# Side-chain requirements of a minibinder against a DUF2442 protein

The surface covered by this binder is a stretch of β-strands and adjoining loops on a DUF2442 domain-containing protein from Bacillota. Aromatic and aliphatic side chains make up much of it, interspersed with acidic and other polar groups. The binder, a 63-residue miniprotein, meets it with two helices and an N-terminal loop.

Target sequence: MQSWSRMDFGTGKIIFLDITQKEDMLQVEYPNGFLLDMGWYQDRYIIFVIHNFDWSHPVQQYETTETNQLPALLTEAVRLVEKESQSAGAN

Starting binder sequence: NLNFNAKELREAYLTQLRALGVEAVLDKNGDVIILSEAGVAEDKKKAVTAFERYVERKLKAMQ

Predicted complex (target, then binder):
């Protein structure tokens, strides 16, 4: 079951979604320069939370080899990115 | 909400590729050309791949 693909991404704008589990799986843009990116990278799933294109220092990175862990990790990632994107806008 | 035109996105992309250790330049048409990834640390290779795919999709969506 591809339950992660039906998750609520809150204020995020889905710019790519592919449930076939080919390398690129999900990209969601958030306010204030945040990005949530998930894909399969040779031997594992990786979820990146990126701010202002700083891929050399992700805000957070989650990894698993197990598809059934993706809903839990994405839930954590969405909570983080929504909190961080709202806080960044509070200047 | 990052509001980039295609030129601004390519310039930001080049800047961040260099921060990740990628040797790259702009060609005469403004396209990013990868010269070498030999300087990319092993633990950053997946980030480079993800970034390249993100930028490619973003540029395509601007067409």
């Amino acid at each position: 079951m591809q339950s992660w693909s039906r998750m609520d991404f809150g204020t995020g704008k889905i710019i790519f979604l592919d449930i076939t589990q080919k390398e690129d799986m999900l990209q969601v843009e958030y306010p204030n320069g945040f990005l949530l990116d998930m894909g399969w990278y040779q031997d594992r799933y990786i979820i990146f939370v990126i701010h202002n294109f700083d891929w050399s220092h992700p805000v957070q990175q989650y990894e698993t080899t197990e598809t059934n862990q993706l809903p839990a990790l994405l839930t954590e990632a969405v909570r983080l990115v929504e909190k961080e994107s709202q806080s960044a806008g509070a200047n | 909400n990052l509001n980039f035109n295609a030129k601004e996105l390519r310039e930001a992309y080049l800047t961040q590729l260099r921060a990740l250790g990628v040797e790259a330049v702009l060609d005469k048409n403004g396209d990013v050309i990868i010269l070498s990834e030999a300087g990319v640390a092993e633990d950053k290779k997946k980030a480079v791949t993800a970034f390249e795919r993100y930028v490619e999709r973003k540029l395509k969506a601007m067409q």

All structures and effects described here are computed rather than measured, and rest on how a predicted interface is rated. Each trial mutates the parent, meaning the best binder so far, and is judged against it.

## 1. Positions 50 and 54

For the variant with A to L at position 50 and Y to H at position 54, predicted affinity declines sharply. Both sites lie on the binder's second helix. In the parent, A50 nestles against target Y41, F48 and W55, while binder Y54 contacts target I15, Q27, L35 and F53 and hydrogen-bonds to E29. The variant cannot be placed reliably, so crowding by leucine and the shorter reach of histidine are both only possibilities.

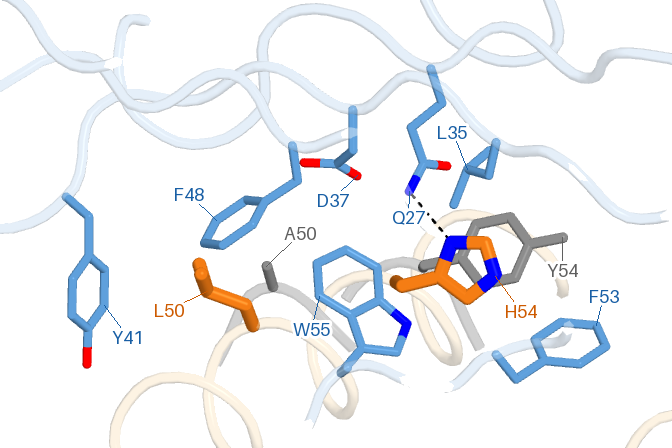
A to L at position 50 and Y to H at position 54 near target L35, Y41, F48 and W55, with old side chains gray, new ones orange and target residues blue. Each close-up shows one of several predicted models, with close polar atoms joined by dashes; only those that persist from model to model count as bonds in the text.

## 2. Positions 54 and 57

Taken together, Y to L at position 54 and R to E at position 57 are predicted to disfavor binding strongly. No dependable complex emerges. Leucine cannot reproduce the tyrosine's hydrogen bond to target E29, and glutamate puts a negative charge where arginine paired with target D24. Either change could be responsible.

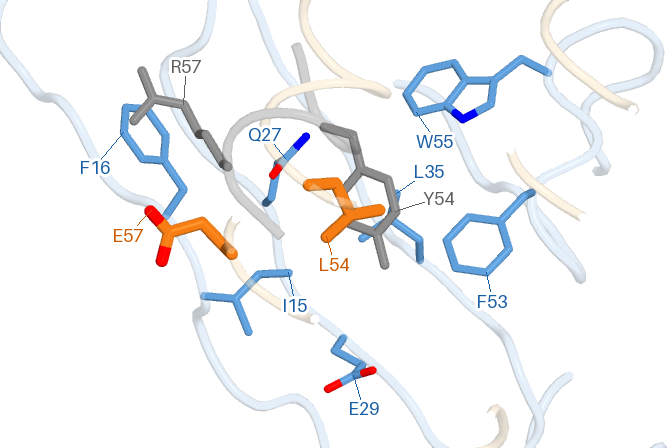
Y to L at position 54 and R to E at position 57, with target F16, Q27 and E29.

## 3. Position 9

With L to I at position 9 in place, the binder is predicted to match the parent. This first-helix residue rests on target F53 as either isomer, suggesting that the contact tolerates a shift in branching. Leucine is retained.

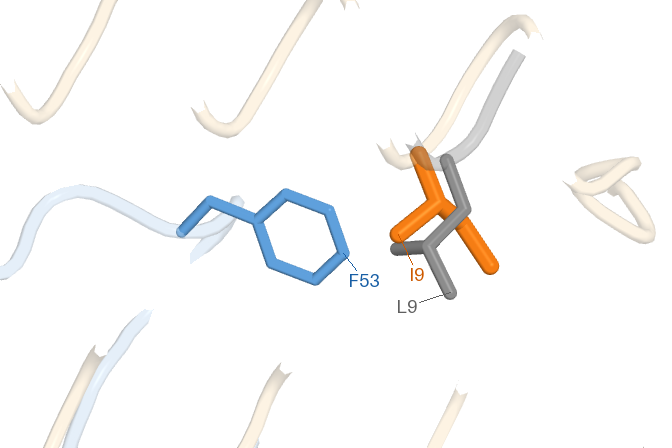
L to I at position 9, beside target F53.

## 4. Position 16

If Q to A at position 16 is introduced, the target is expected to find the binder an essentially unchanged partner. Glutamine on the first helix lies against target F53, which alanine only grazes. That contact seems to contribute little in this parent, which stays as it is.

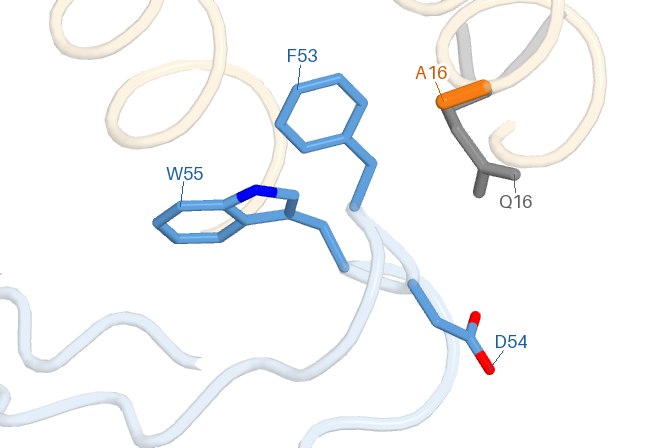
Q to A at position 16, with target F53, D54 and W55.

## 5. Position 50

Engineered into the parent, A to L at position 50 loosens predicted binding. The variant has no reliable placement, plausibly because the space among target Y41, F48 and W55 fits a methyl group but not leucine. The loss is smaller than in trial 1, implying that histidine at binder position 54 added to the cost there.

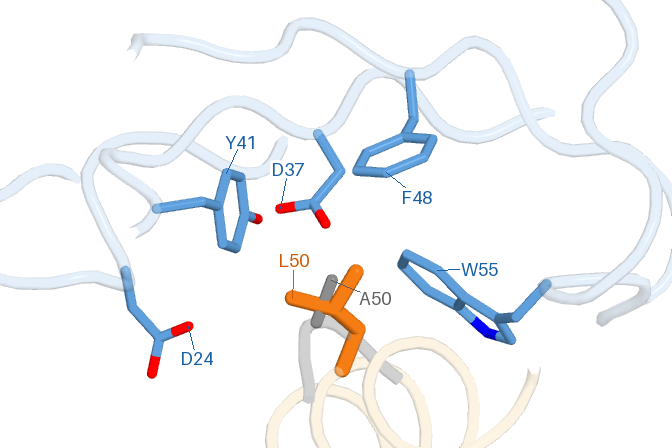
A to L at position 50, among target Y41, F48 and W55.

## 6. Position 57

For the variant with R to L at position 57, computed affinity holds steady. Leucine keeps the contact with target F16 but gives up the salt bridge to D24, and binder R53 loses its bridge to target E23. These charge pairs appear dispensable here, but the mutation brings no gain and is not kept.

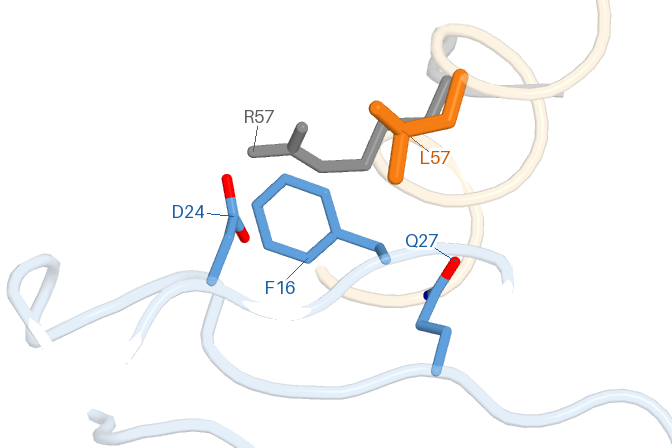
R to L at position 57, with target F16, D24 and Q27.

## 7. Positions 9 and 54

As a pair, L to N at position 9 and Y to H at position 54 appear to disfavor binding in the model. Both original residues touch target F53, and the variant finds no convincing binding arrangement. More polar side chains probably cover this hydrophobic region less well, although their separate shares are unknown.

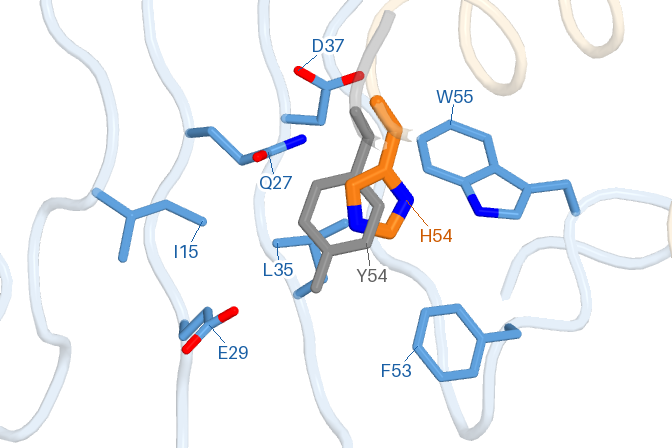
Y to H at position 54, with target Q27, E29, L35 and F53.

## 8. Positions 2 and 19

With L to D at position 2 and A to K at position 19, the binder is predicted to equal the parent. In the binder's loop, aspartate abandons leucine's contacts with target G33 and F53. On the first helix, alanine only brushes target S56, and lysine only brushes D54 and S56. Both sites seem peripheral, and neither mutation is carried forward.

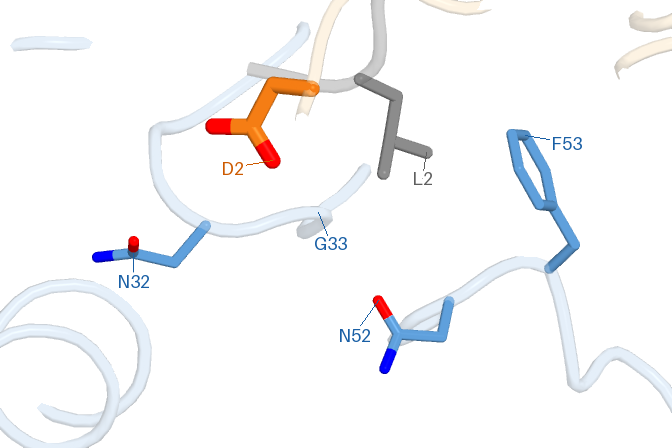
L to D at position 2, near target G33, N52 and F53.

## 9. Position 57

Given R to Q at position 57, the binder is expected to be neither a tighter nor a looser partner. Like leucine, glutamine stays on target F16 without a salt bridge to D24, again suggesting that positive charge is optional here. The parent keeps arginine.

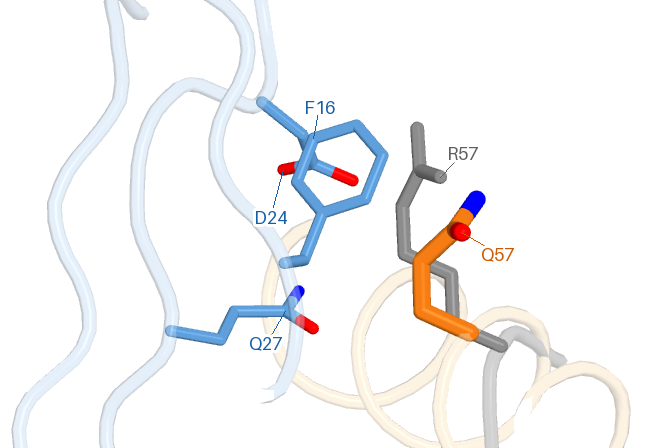
R to Q at position 57, with target F16, D24 and Q27.

## 10. Positions 1 and 46

Built into the parent, N to M at position 1 and K to P at position 46 tighten predicted binding. The terminal methionine makes no lasting target contact. Proline, early in the second helix, preserves lysine's packing against target Y41 and I46, while removing both a salt bridge to target D43 and a positive charge close to target R44. Relief of that repulsion, or a stiffer helix start, may help, though neither mutation is tested alone.

Elsewhere, binder Y54 trades target F53 for W55, binder V55 reaches target F53, and binder R57 gains a hydrogen bond to target Q27. This variant becomes the parent.

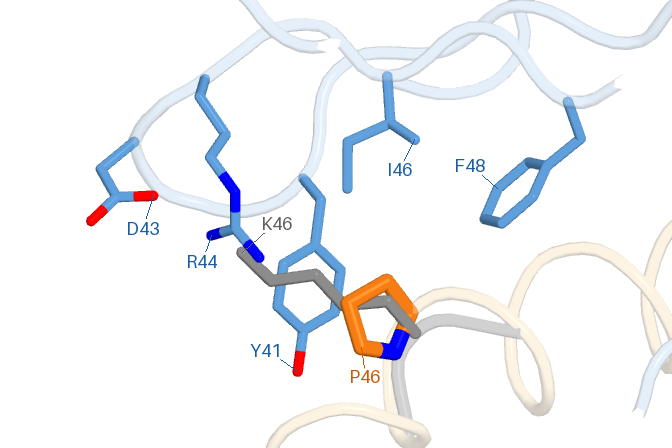
K to P at position 46, with target Y41, D43, R44 and I46.

## 11. Positions 54 and 55

For the variant with Y to R at position 54 and V to I at position 55, modelled affinity declines. Its position on the target is uncertain. Arginine could in principle pair with target E29, but may poorly replace a ring lying against target I15, L35 and W55. The larger isoleucine beside target F53 could also contribute.

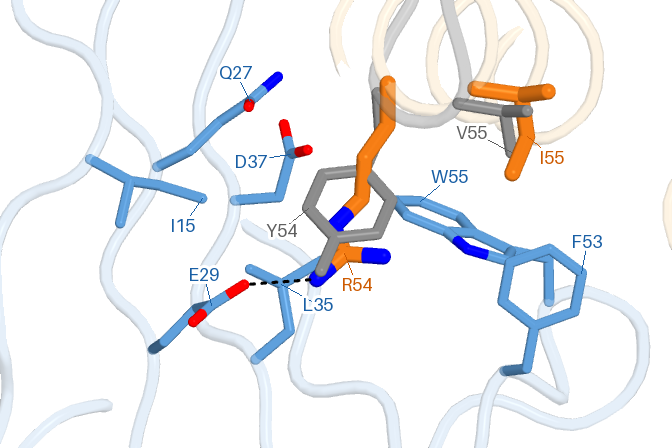
Y to R at position 54 and V to I at position 55, with target E29, L35, F53 and W55.

## 12. Position 57

Taken on its own in the current parent, R to L at position 57 is predicted to be binding-neutral. Contact with target F16 survives, while the polar links to D24 and Q27 disappear, as does the salt bridge from binder R53 to target D24. This agrees with trial 6, and arginine stays.

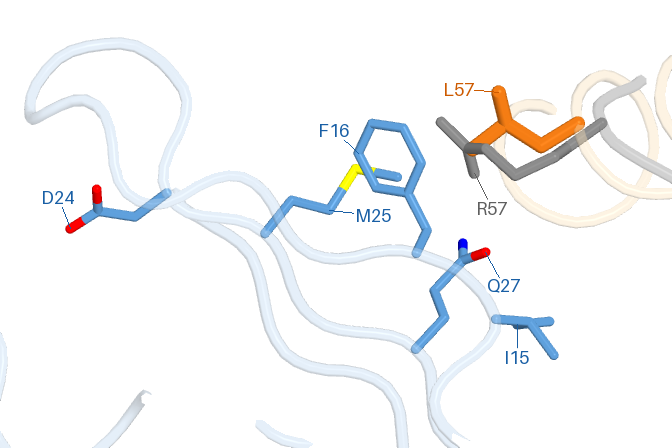
R to L at position 57, with target I15, F16, D24 and Q27.

## 13. Position 2

With L to Y at position 2 in place, the modelled binder performs much like the parent. Tyrosine still touches target G33 and exchanges F53 for N52. An aromatic ring evidently offers this loop no advantage, and it is not adopted.

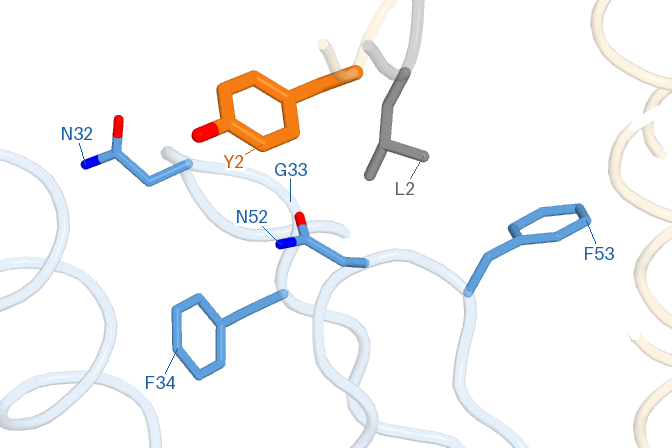
L to Y at position 2, near target G33, N52 and F53.

## 14. Positions 45 and 47

If K to F at position 45 and A to Y at position 47 are introduced, the target is expected to find the binder a far looser partner. On the parent's second helix, K45 has no persistent target contact, whereas A47 sits against target F48. A tyrosine ring may be too bulky there, but the variant gives no trustworthy complex, and a cost from phenylalanine cannot be excluded.

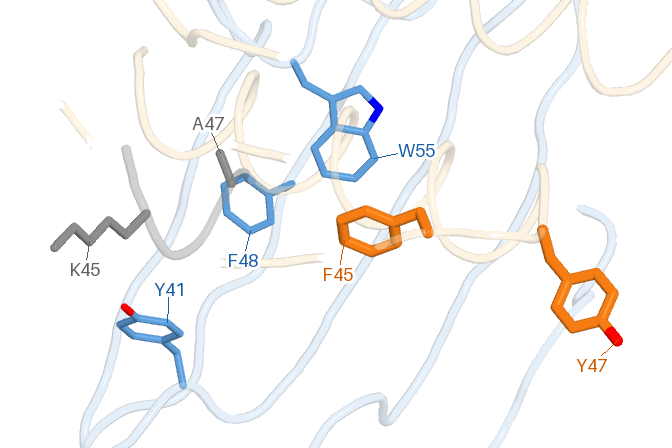
K to F at position 45 and A to Y at position 47, overlaid on the parent's pose with target Y41, F48 and W55.

## 15. Position 51

Engineered into the parent, F to L at position 51 greatly tightens predicted binding. Both side chains reach from the second helix to target F53 and W55, so their own contacts do not explain the gain. The smaller leucine may let the helices settle better: binder Q16 now touches target D54 and hydrogen-bonds to the backbone of S56, and binder Y54 regains target F53. The mutation is carried forward.

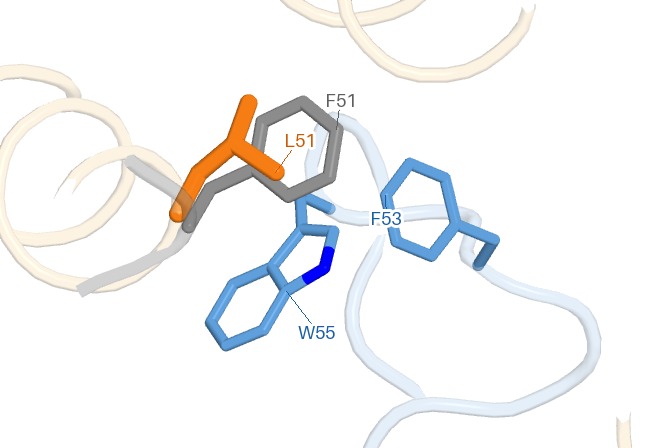
F to L at position 51, against target F53 and W55.

## 16. Position 51

For the variant with L to N at position 51, predicted affinity falls steeply. No reliable complex is obtained. Asparagine is close to leucine in size, so the likely penalty is burial of a polar amide against target F53 and W55. Leucine remains.

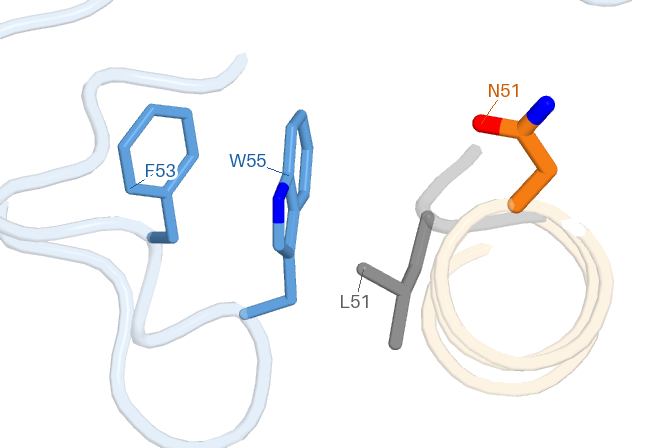
L to N at position 51, against target F53 and W55.

## 17. Position 47

By itself, A to I at position 47 is predicted to favor binding. Alanine touches only target F48, whereas isoleucine also reaches W55 and P58, apparently filling space that a tyrosine ring may overfill. Binder Q16 adds a hydrogen bond to target S56, while binder K44 loses its bond to that residue's backbone and binder A50 loses contact with target Y41 and W55. The mutation is kept.

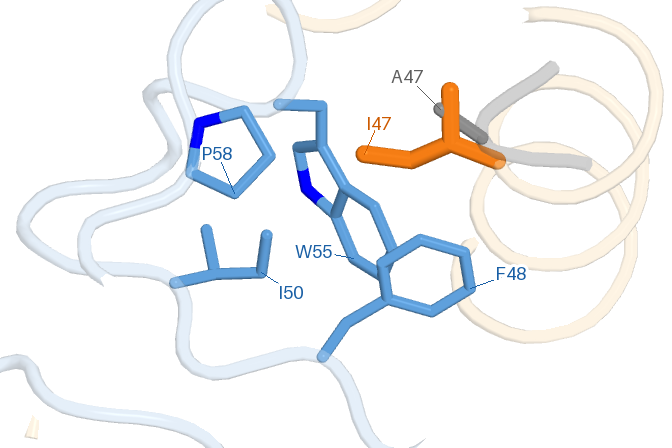
A to I at position 47, with target F48, I50, W55 and P58.

## The resulting design and the target's preferences

The best design comes from trial 17 and is predicted to bind far better than the start, from which it differs by M1, P46, I47 and L51. Its interface is modelled with confidence.

Final binder sequence: MLNFNAKELREAYLTQLRALGVEAVLDKNGDVIILSEAGVAEDKKPIVTALERYVERKLKAMQ

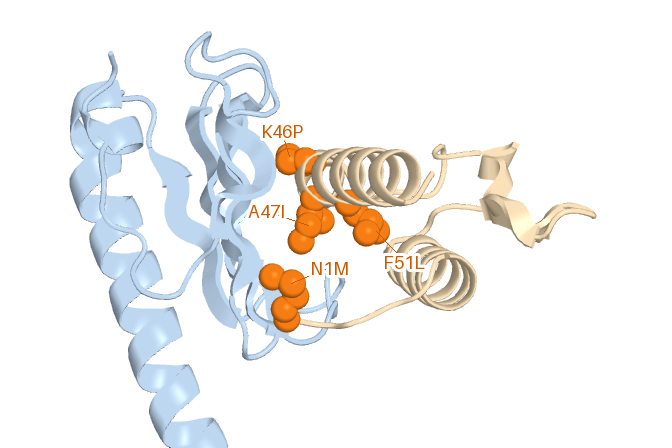
The whole final complex, with the target pale blue, the binder pale orange and side chains that differ from the start as orange spheres.

The predictions favor a second helix that fits closely against target Y41, F48, F53 and W55. On the binder, this means medium-sized aliphatic residues at positions 47 and 51, a small one at 50, and probably tyrosine at 54, which combines packing with a hydrogen bond to target E29. Proline at 46 is favored in company with methionine at 1. Binder L9, Q16 and L20 cover the target loop from F53 to S56, while binder R53, R57 and K58 pair with target acids, although position 57 accepts neutral residues and position 2 is permissive.

The predictions argue against leucine at binder position 50, and against a polar residue at 51, where phenylalanine also trails leucine. Replacing binder Y54, or placing tyrosine at 47, asparagine at 9 or glutamate at 57, also looks unfavorable, though that evidence comes only from paired mutations.